# Mutating a minibinder against a Yersiniaceae HicB family protein

Target, a HicB family protein from Yersiniaceae: MMRNTIKIDGVTAVITFDPDIEMFRGEFLNLNGGADFYADSVEQLKKEGAISLKVFFDVCKEKEINPFKSFSGKVTTRLSPAYHEALVIASQATGHSINDLLNEGTQLVLKRYEYVI

Starting binder: METKEERREKFSELFQFLQKLQAVTIAYGYKEGKEKAEEVFEEKKKEAKKLFKEFFGDDPKLRKIFEKNLERIKEQIEEFFQ

Backbone model:
């Protein structure tokens, strides 16, 4: 479960409380820019976020900028030697590639944290 | 003397201006580089400060909120561009 996130018009925002100004602060994930917003109550978070997001999308359209970050799907990681050996064995035993097994494992981990793709 | 609703409306208008300032500044950074984003930010910041003074005068609490928002936009320029 991703803590302190909400969806506004299909876009996920992380919400934090800023004690210096005593307001909630929202920041959208995965944008090619920023559409930060502030609200003095939980009720106002969605309203302020929607306004900010629309302003951002309108500017992106005018400037011909893709509003969303792109992700290639390519990730570089280092597995322990034991996990690497286990993946090779599992790949041979199941007939699934190591890539397939990693994608399935990723899906299970994300579901465990109540994150749906 | 302002009503509570009139003050909230002015606050909303100021924040909508700041939200547009943020979006335009970052867009210029993507199109023309960090230095252009900084230039646009400084221009728009002057306009925002003038608007703040016209709407709220020298209210120290609201000024603190306002200045904090400007500084966060400046920090985002550093975050998104090198």
């Amino acid at each position: 479960m991703m803590r302190n996130t909400i969806k506004i018009d299909g876009v996920t925002a992380v919400i934090t409380f800023d004690p210096d100004i005593e307001m909630f602060r929202g920041e959208f994930l995965n944008l090619n820019g920023g559409a930060d917003f502030y609200a003095d109550s939980v009720e106002q978070l969605k309203k302020e976020g929607a306004i900010s997001l629309k302003v951002f999308f309108d500017v992106c359209k005018e400037k011909e900028i893709n509003p969303f970050k792109s992700f290639s799907g390519k990730v570089t990681t280092r597995l322990s030697p034991a996990y690497h050996e286990a993946l090779v064995i599992a790949s041979q035993a199941t007939g699934h590639s190591i890539n397939d097994l990693l994608n399935e494992g990723t899906q299970l981990v994300l579901k465990r944290y109540e994150y749906v793709i | 003397m302002e009503t509570k609703e009139e003050r909230r409306e002015k606050f909303s208008e100021l924040f909508q201006f700041l939200q547009k300032l943020q979006a335009v500044t970052i867009a210029y950074g993507y199109k023309e580089g960090k230095e252009k984003a900084e230039e646009v930010f400084e221009e728009k910041k002057k306009e925002a400060k003038k608007l703040f003074k016209e709407f709220f005068g020298d209210d120290p609490k609201l000024r603190k909120i306002f200045e904090k928002n400007l500084e966060r936009i400046k920090e985002q320029i550093e975050e998104f561009f090198q």

All structures and outcomes here are computed predictions, with no experimental confirmation.

## Variant 1: I26H

Binder Ile26, on helix 1, rests against target Gly33. Scored the I26H variant; predicted verdict: beneficial. His26 keeps that contact and hydrogen-bonds to the target's Gly34 backbone, suggesting that this loop suits a polar neighbor. This becomes the current lead.

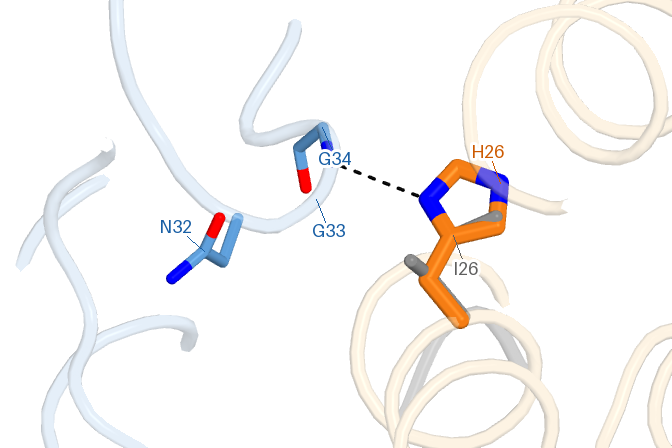
I26H, with the old side chain gray, the new one orange, and target Asn32, Gly33 and Gly34 blue. Only one of the repeated predictions is pictured each time, with dashes for its possible hydrogen bonds; the text counts only contacts that most of the models share.

## Variant 2: Y28D and Q76Y

Binder Tyr28 grazes target Lys63, while Gln76, on binder helix 3, hydrogen-bonds to target Asp36. After both mutations, the binder is expected to show a large loss in affinity relative to the current lead. Asp28 has no lasting partner, although Tyr76 hydrogen-bonds to target Glu27 and Asp36. Either mutation could be responsible.

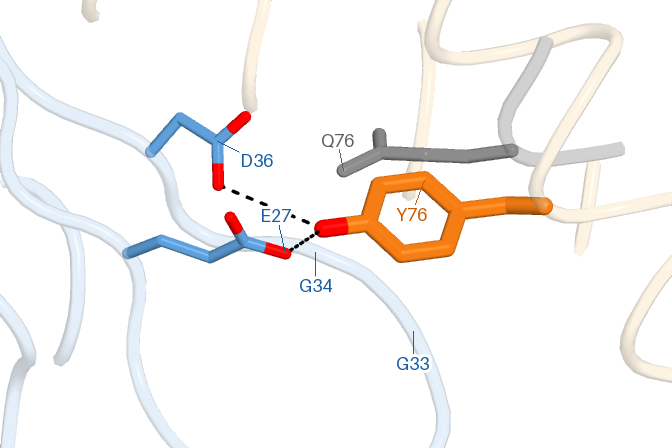
Q76Y beside target Glu27, Gly33, Gly34 and Asp36.

## Variant 3: Y28G and N69E

Binder Tyr28 again starts at the edge of target Lys63, and binder Asn69 meets target Tyr38. The variant shows far poorer predicted binding. Glu69 gains a salt bridge to target Arg25, while Gly28 makes no consistent contact. Glycine may loosen helix 1, but its effect is not isolated.

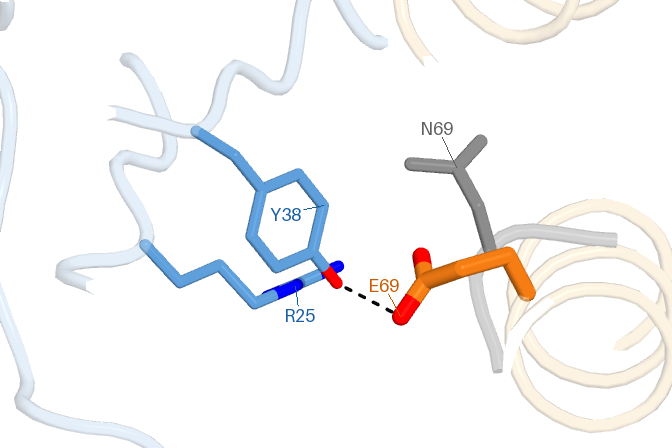
N69E with target Arg25 and Tyr38.

## Variant 4: F15K

Binder Phe15, on helix 1, lies against target Met23 and Tyr38. Seemingly, the F15K variant's predicted affinity is higher than the current lead's. Lys15 trades that packing for a salt bridge to target Glu48, so charge pairing may be worth more here than an aromatic ring. F15K is carried forward.

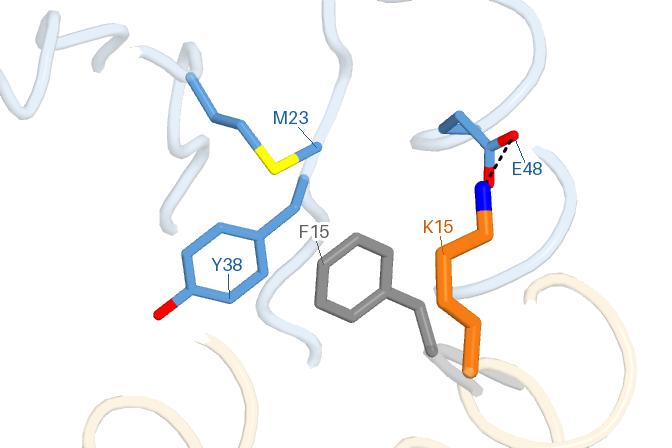
F15K among target Met23, Tyr38 and Glu48.

## Variant 5: Q22R and Y30Q

Binder Gln22 lies along target Gly34 to Asp36, hydrogen-bonding to the latter; binder Tyr30 touches target Asn32 and Ile65. The model says the pair strengthens the interface. Arg22 forms salt bridges with target Glu27 and Asp36, despite target Arg25 nearby, and Gln30 hydrogen-bonds to target Asn32. Binder Lys15 also shifts from target Glu48 to Asp36. Better polar matching is plausible, though the credit cannot be divided. Both mutations join the current lead.

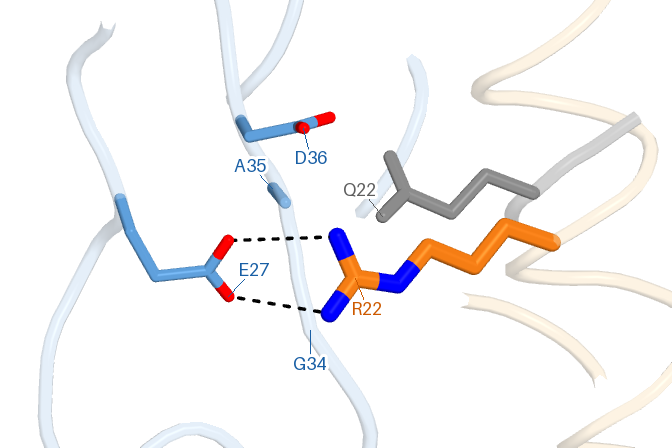
Q22R with target Glu27, Gly34, Ala35 and Asp36.

## Variant 6: K20G and H26T

Binder Lys20 leans on target Val55, and binder His26 now hydrogen-bonds to target Asn32 and Gly33. Summary for the pair: a large predicted setback. The binder cannot be placed reliably, leaving no new contacts to interpret. Both replacements favor helices less, which may contribute.

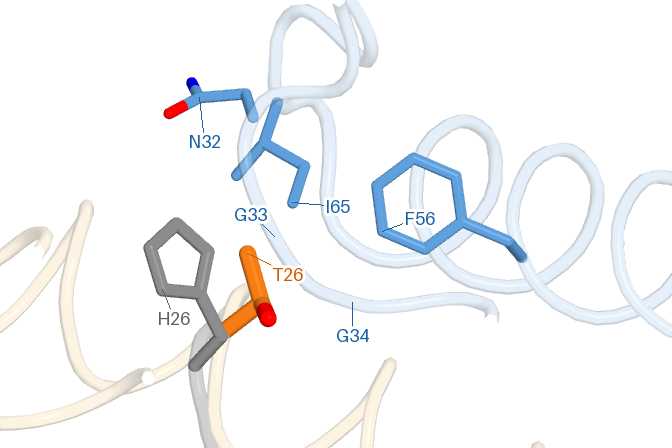
H26T near target Asn32, Gly33, Gly34, Phe56 and Ile65.

## Variant 7: V24K

Binder Val24 sits against Val59 on the target's helix. Scored the V24K variant; predicted verdict: strongly detrimental. Lys24 still reaches that valine, but hydrogen bonds from binder Ser12 to target Glu48 and from binder Lys15 to the target's Asp36 backbone disappear. A charge probably fits this hydrophobic spot poorly.

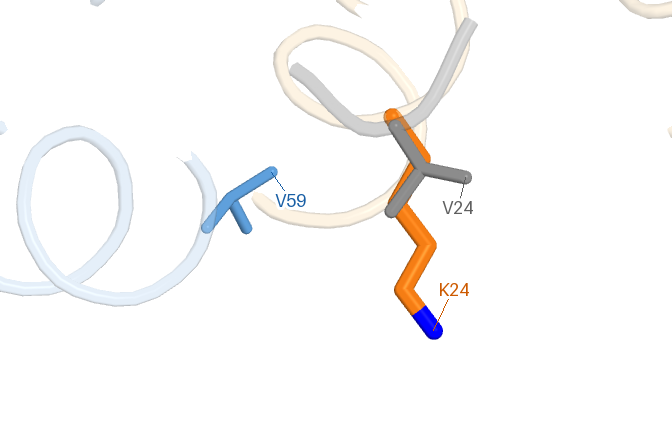
V24K beside target Val59.

## Variant 8: K15M and K61E

Binder Lys15 engages the side chain and backbone of target Asp36 and touches target Tyr38; binder Lys61 hydrogen-bonds to the target's Ile21 backbone. After both mutations, predicted affinity falls far below the current lead's. Met15 retains only the tyrosine contact, and Glu61 finds no stable partner. Losing either lysine's bonds could explain the drop.

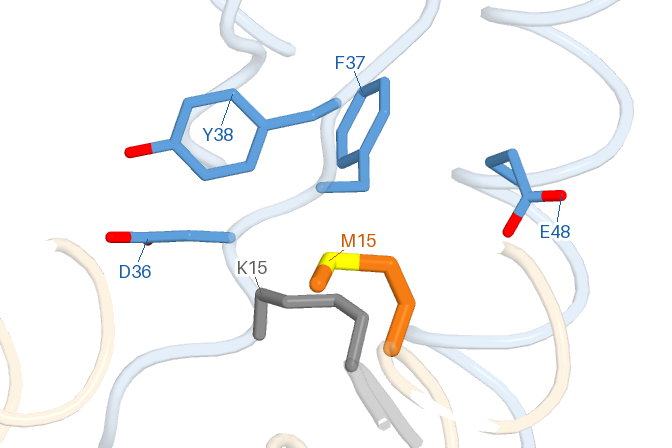
K15M with target Asp36, Phe37, Tyr38 and Glu48.

## Variant 9: K15F

This reversion changes only binder Lys15, the partner of target Asp36 and Tyr38. The K15F variant shows much poorer modelled binding. Phe15 meets the tyrosine alone, and binder Gln19 loses hydrogen bonds to target Asp36 and Ser52. The lysine's charged tip likely supports a polar network that a ring cannot.

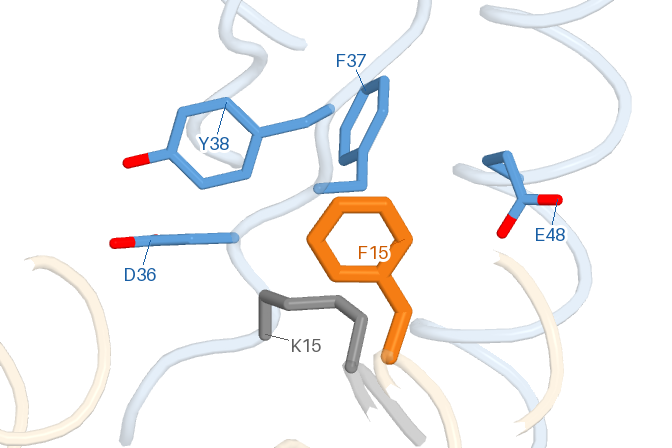
K15F with target Asp36, Phe37, Tyr38 and Glu48.

## Variant 10: Q76E

Binder Gln76 touches target Gly33 and hydrogen-bonds to the target's Gly34 backbone. Seemingly, the Q76E variant's computed affinity is about the same as the current lead's. Glu76 makes no persistent contact, suggesting that the glutamine's bond adds little. The mutation is not kept.

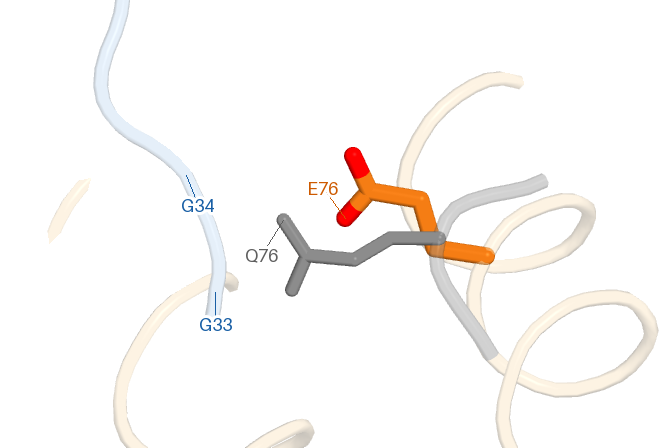
Q76E near target Gly33 and Gly34.

## Variant 11: I65G

Binder Ile65, on helix 3, nestles against target Ile21 and Tyr38. The model says I65G greatly weakens the interface. Gly65 only brushes target Ile21. Lost hydrophobic bulk is a likely cause, perhaps compounded by a more flexible helix.

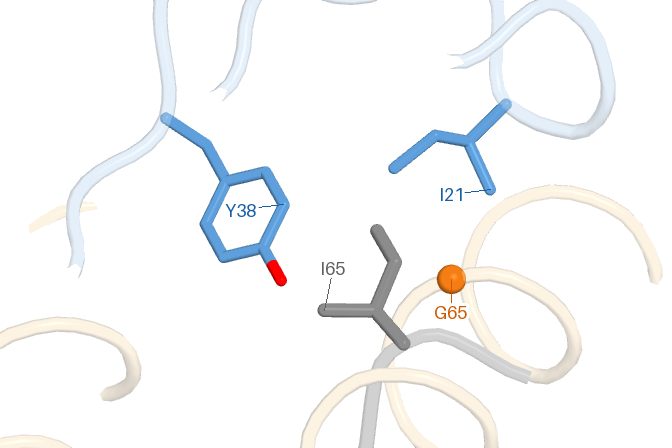
I65G beside target Ile21 and Tyr38.

## Variant 12: R8L

In the current lead, Arg8, early in helix 1, forms a salt bridge with target Asp40 and touches target Gln44. Summary for R8L: a major predicted setback. Leu8 holds neither contact, presumably because it lacks both the reach and the charge.

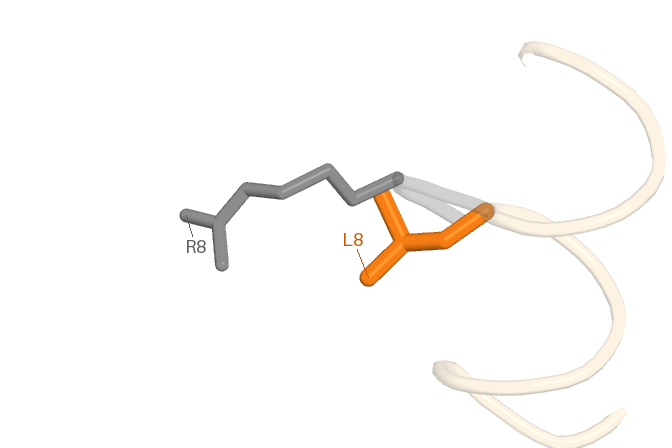
R8L, with the old binder laid onto the new pose and no target residue close enough to draw.

## Variant 13: H26S

Binder His26 lies on target Asn32 and Gly33, hydrogen-bonding to both. Scored the H26S variant; predicted verdict: essentially inconsequential. Ser26 merely skims those residues, so histidine's earlier advantage over isoleucine may reflect polarity more than specific bonds. The current lead keeps His26.

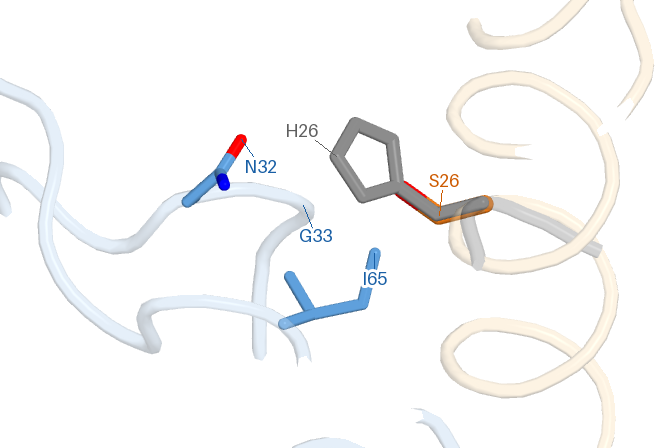
H26S near target Asn32, Gly33 and Ile65.

## Variant 14: R8K and R22K

Binder Arg8 pairs with target Asp40, and binder Arg22 with target Glu27 and Asp36. After both mutations, the binder is expected to show far less affinity than the current lead. Lys8 has no regular partner, and Lys22 keeps only the salt bridge to target Asp36. Charge is conserved, so arginine's longer reach and forked tip probably matter at one or both sites.

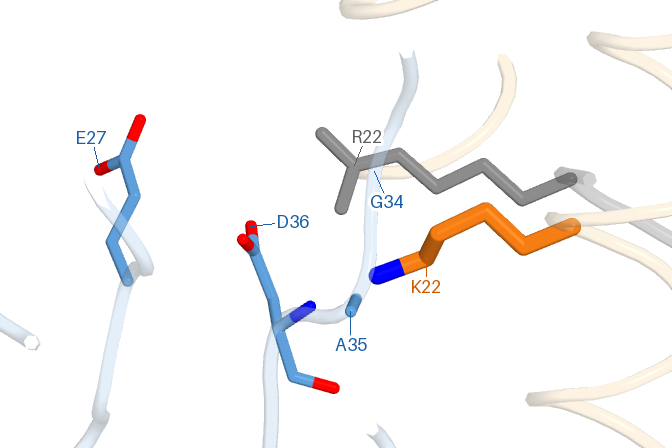
R22K with target Glu27, Gly34, Ala35 and Asp36.

## Variant 15: R72E

Binder Arg72, on helix 3, bonds to target Asp36 and Tyr38 but sits beside the target's positive Arg25. The R72E variant shows roughly unchanged predicted binding. Glu72 pairs with target Arg25 while approaching the target's negative Asp36, apparently exchanging one mix of attraction and repulsion for another. Arg72 stays.

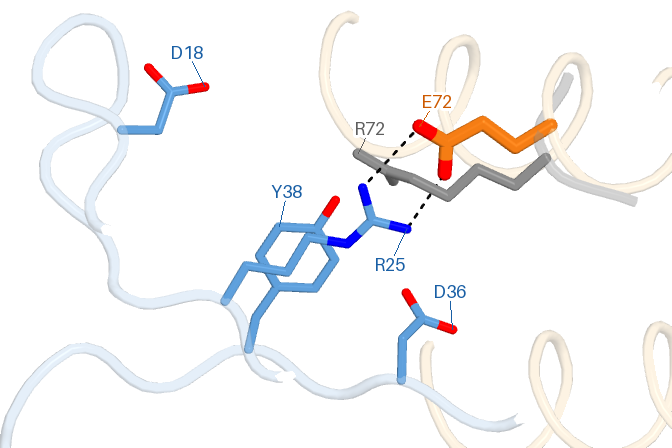
R72E among target Asp18, Arg25, Asp36 and Tyr38.

## Variant 16: A27V

Binder Ala27 tucks against target Lys63. Seemingly, the A27V variant's predicted affinity is far lower than the current lead's. Val27 adds contact with target Val59, yet binder Ser12 and Lys15 lose hydrogen bonds. The branched side chain may displace helix 1, although several unrelated mutations lose the same bonds.

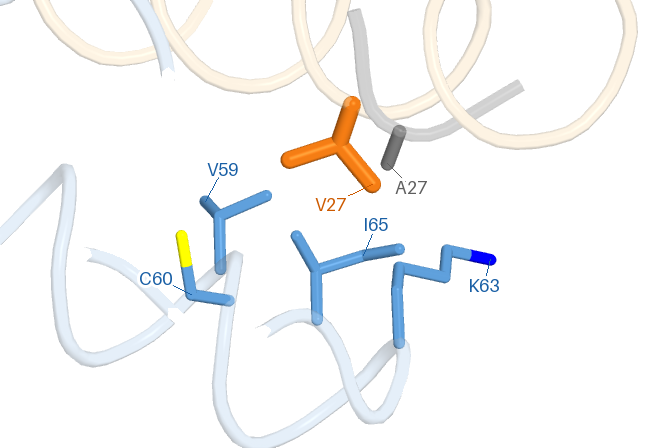
A27V beside target Val59, Cys60, Lys63 and Ile65.

## Variant 17: R22Y

Binder Arg22 spans target Glu27 and Asp36 and touches target Gly34. The model says R22Y sharply weakens the interface. Tyr22 keeps only the glycine contact, so the likely cost is the two salt bridges that a neutral ring cannot make.

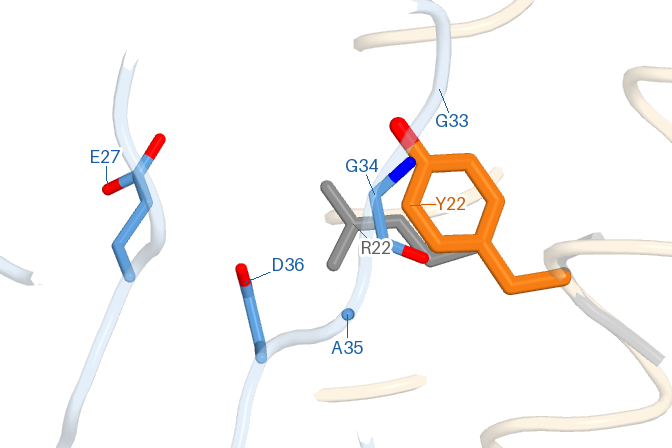
R22Y with target Glu27 and Gly33 through Asp36.

## The final design and what the target favors

The best design is variant 5, which carries I26H, F15K, Q22R and Y30Q and is predicted to bind far better than the start.

Final binder: METKEERREKFSELKQFLQKLRAVTHAYGQKEGKEKAEEVFEEKKKEAKKLFKEFFGDDPKLRKIFEKNLERIKEQIEEFFQ

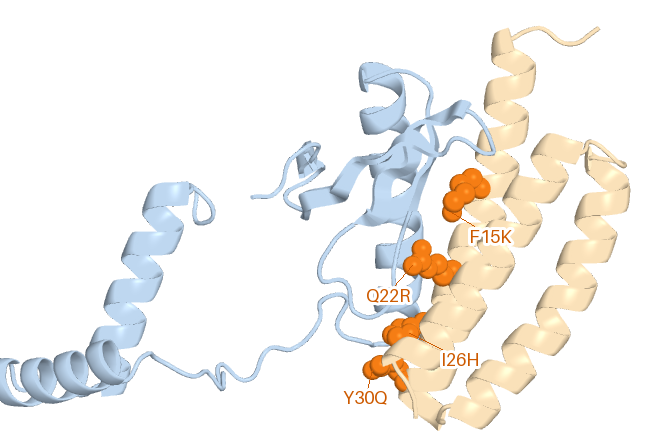
The final complex, with the target pale blue, the binder pale orange and side chains that differ from the start as orange spheres.

The predictions favor positive side chains on binder helix 1 facing the target's acids: Arg8 for target Asp40, Lys15 for target Asp36 or Glu48, and Arg22 for target Glu27 and Asp36. The uncharged replacements tried in the current lead fare badly, as does changing both arginines to lysine.

They also favor hydrophobic bulk at binder position 65 against target Ile21 and Tyr38, valine over lysine at 24, and alanine over valine at 27. Beside the target's Asn32 loop, histidine or serine suits binder position 26, while binder Gln30 is supported only alongside Arg22. Binder positions 72 and 76 tolerate glutamate without gain.

The predictions argue against glycine in the binder's helices and for caution in replacing binder Tyr28, although positions 20 and 28 change only in double mutants.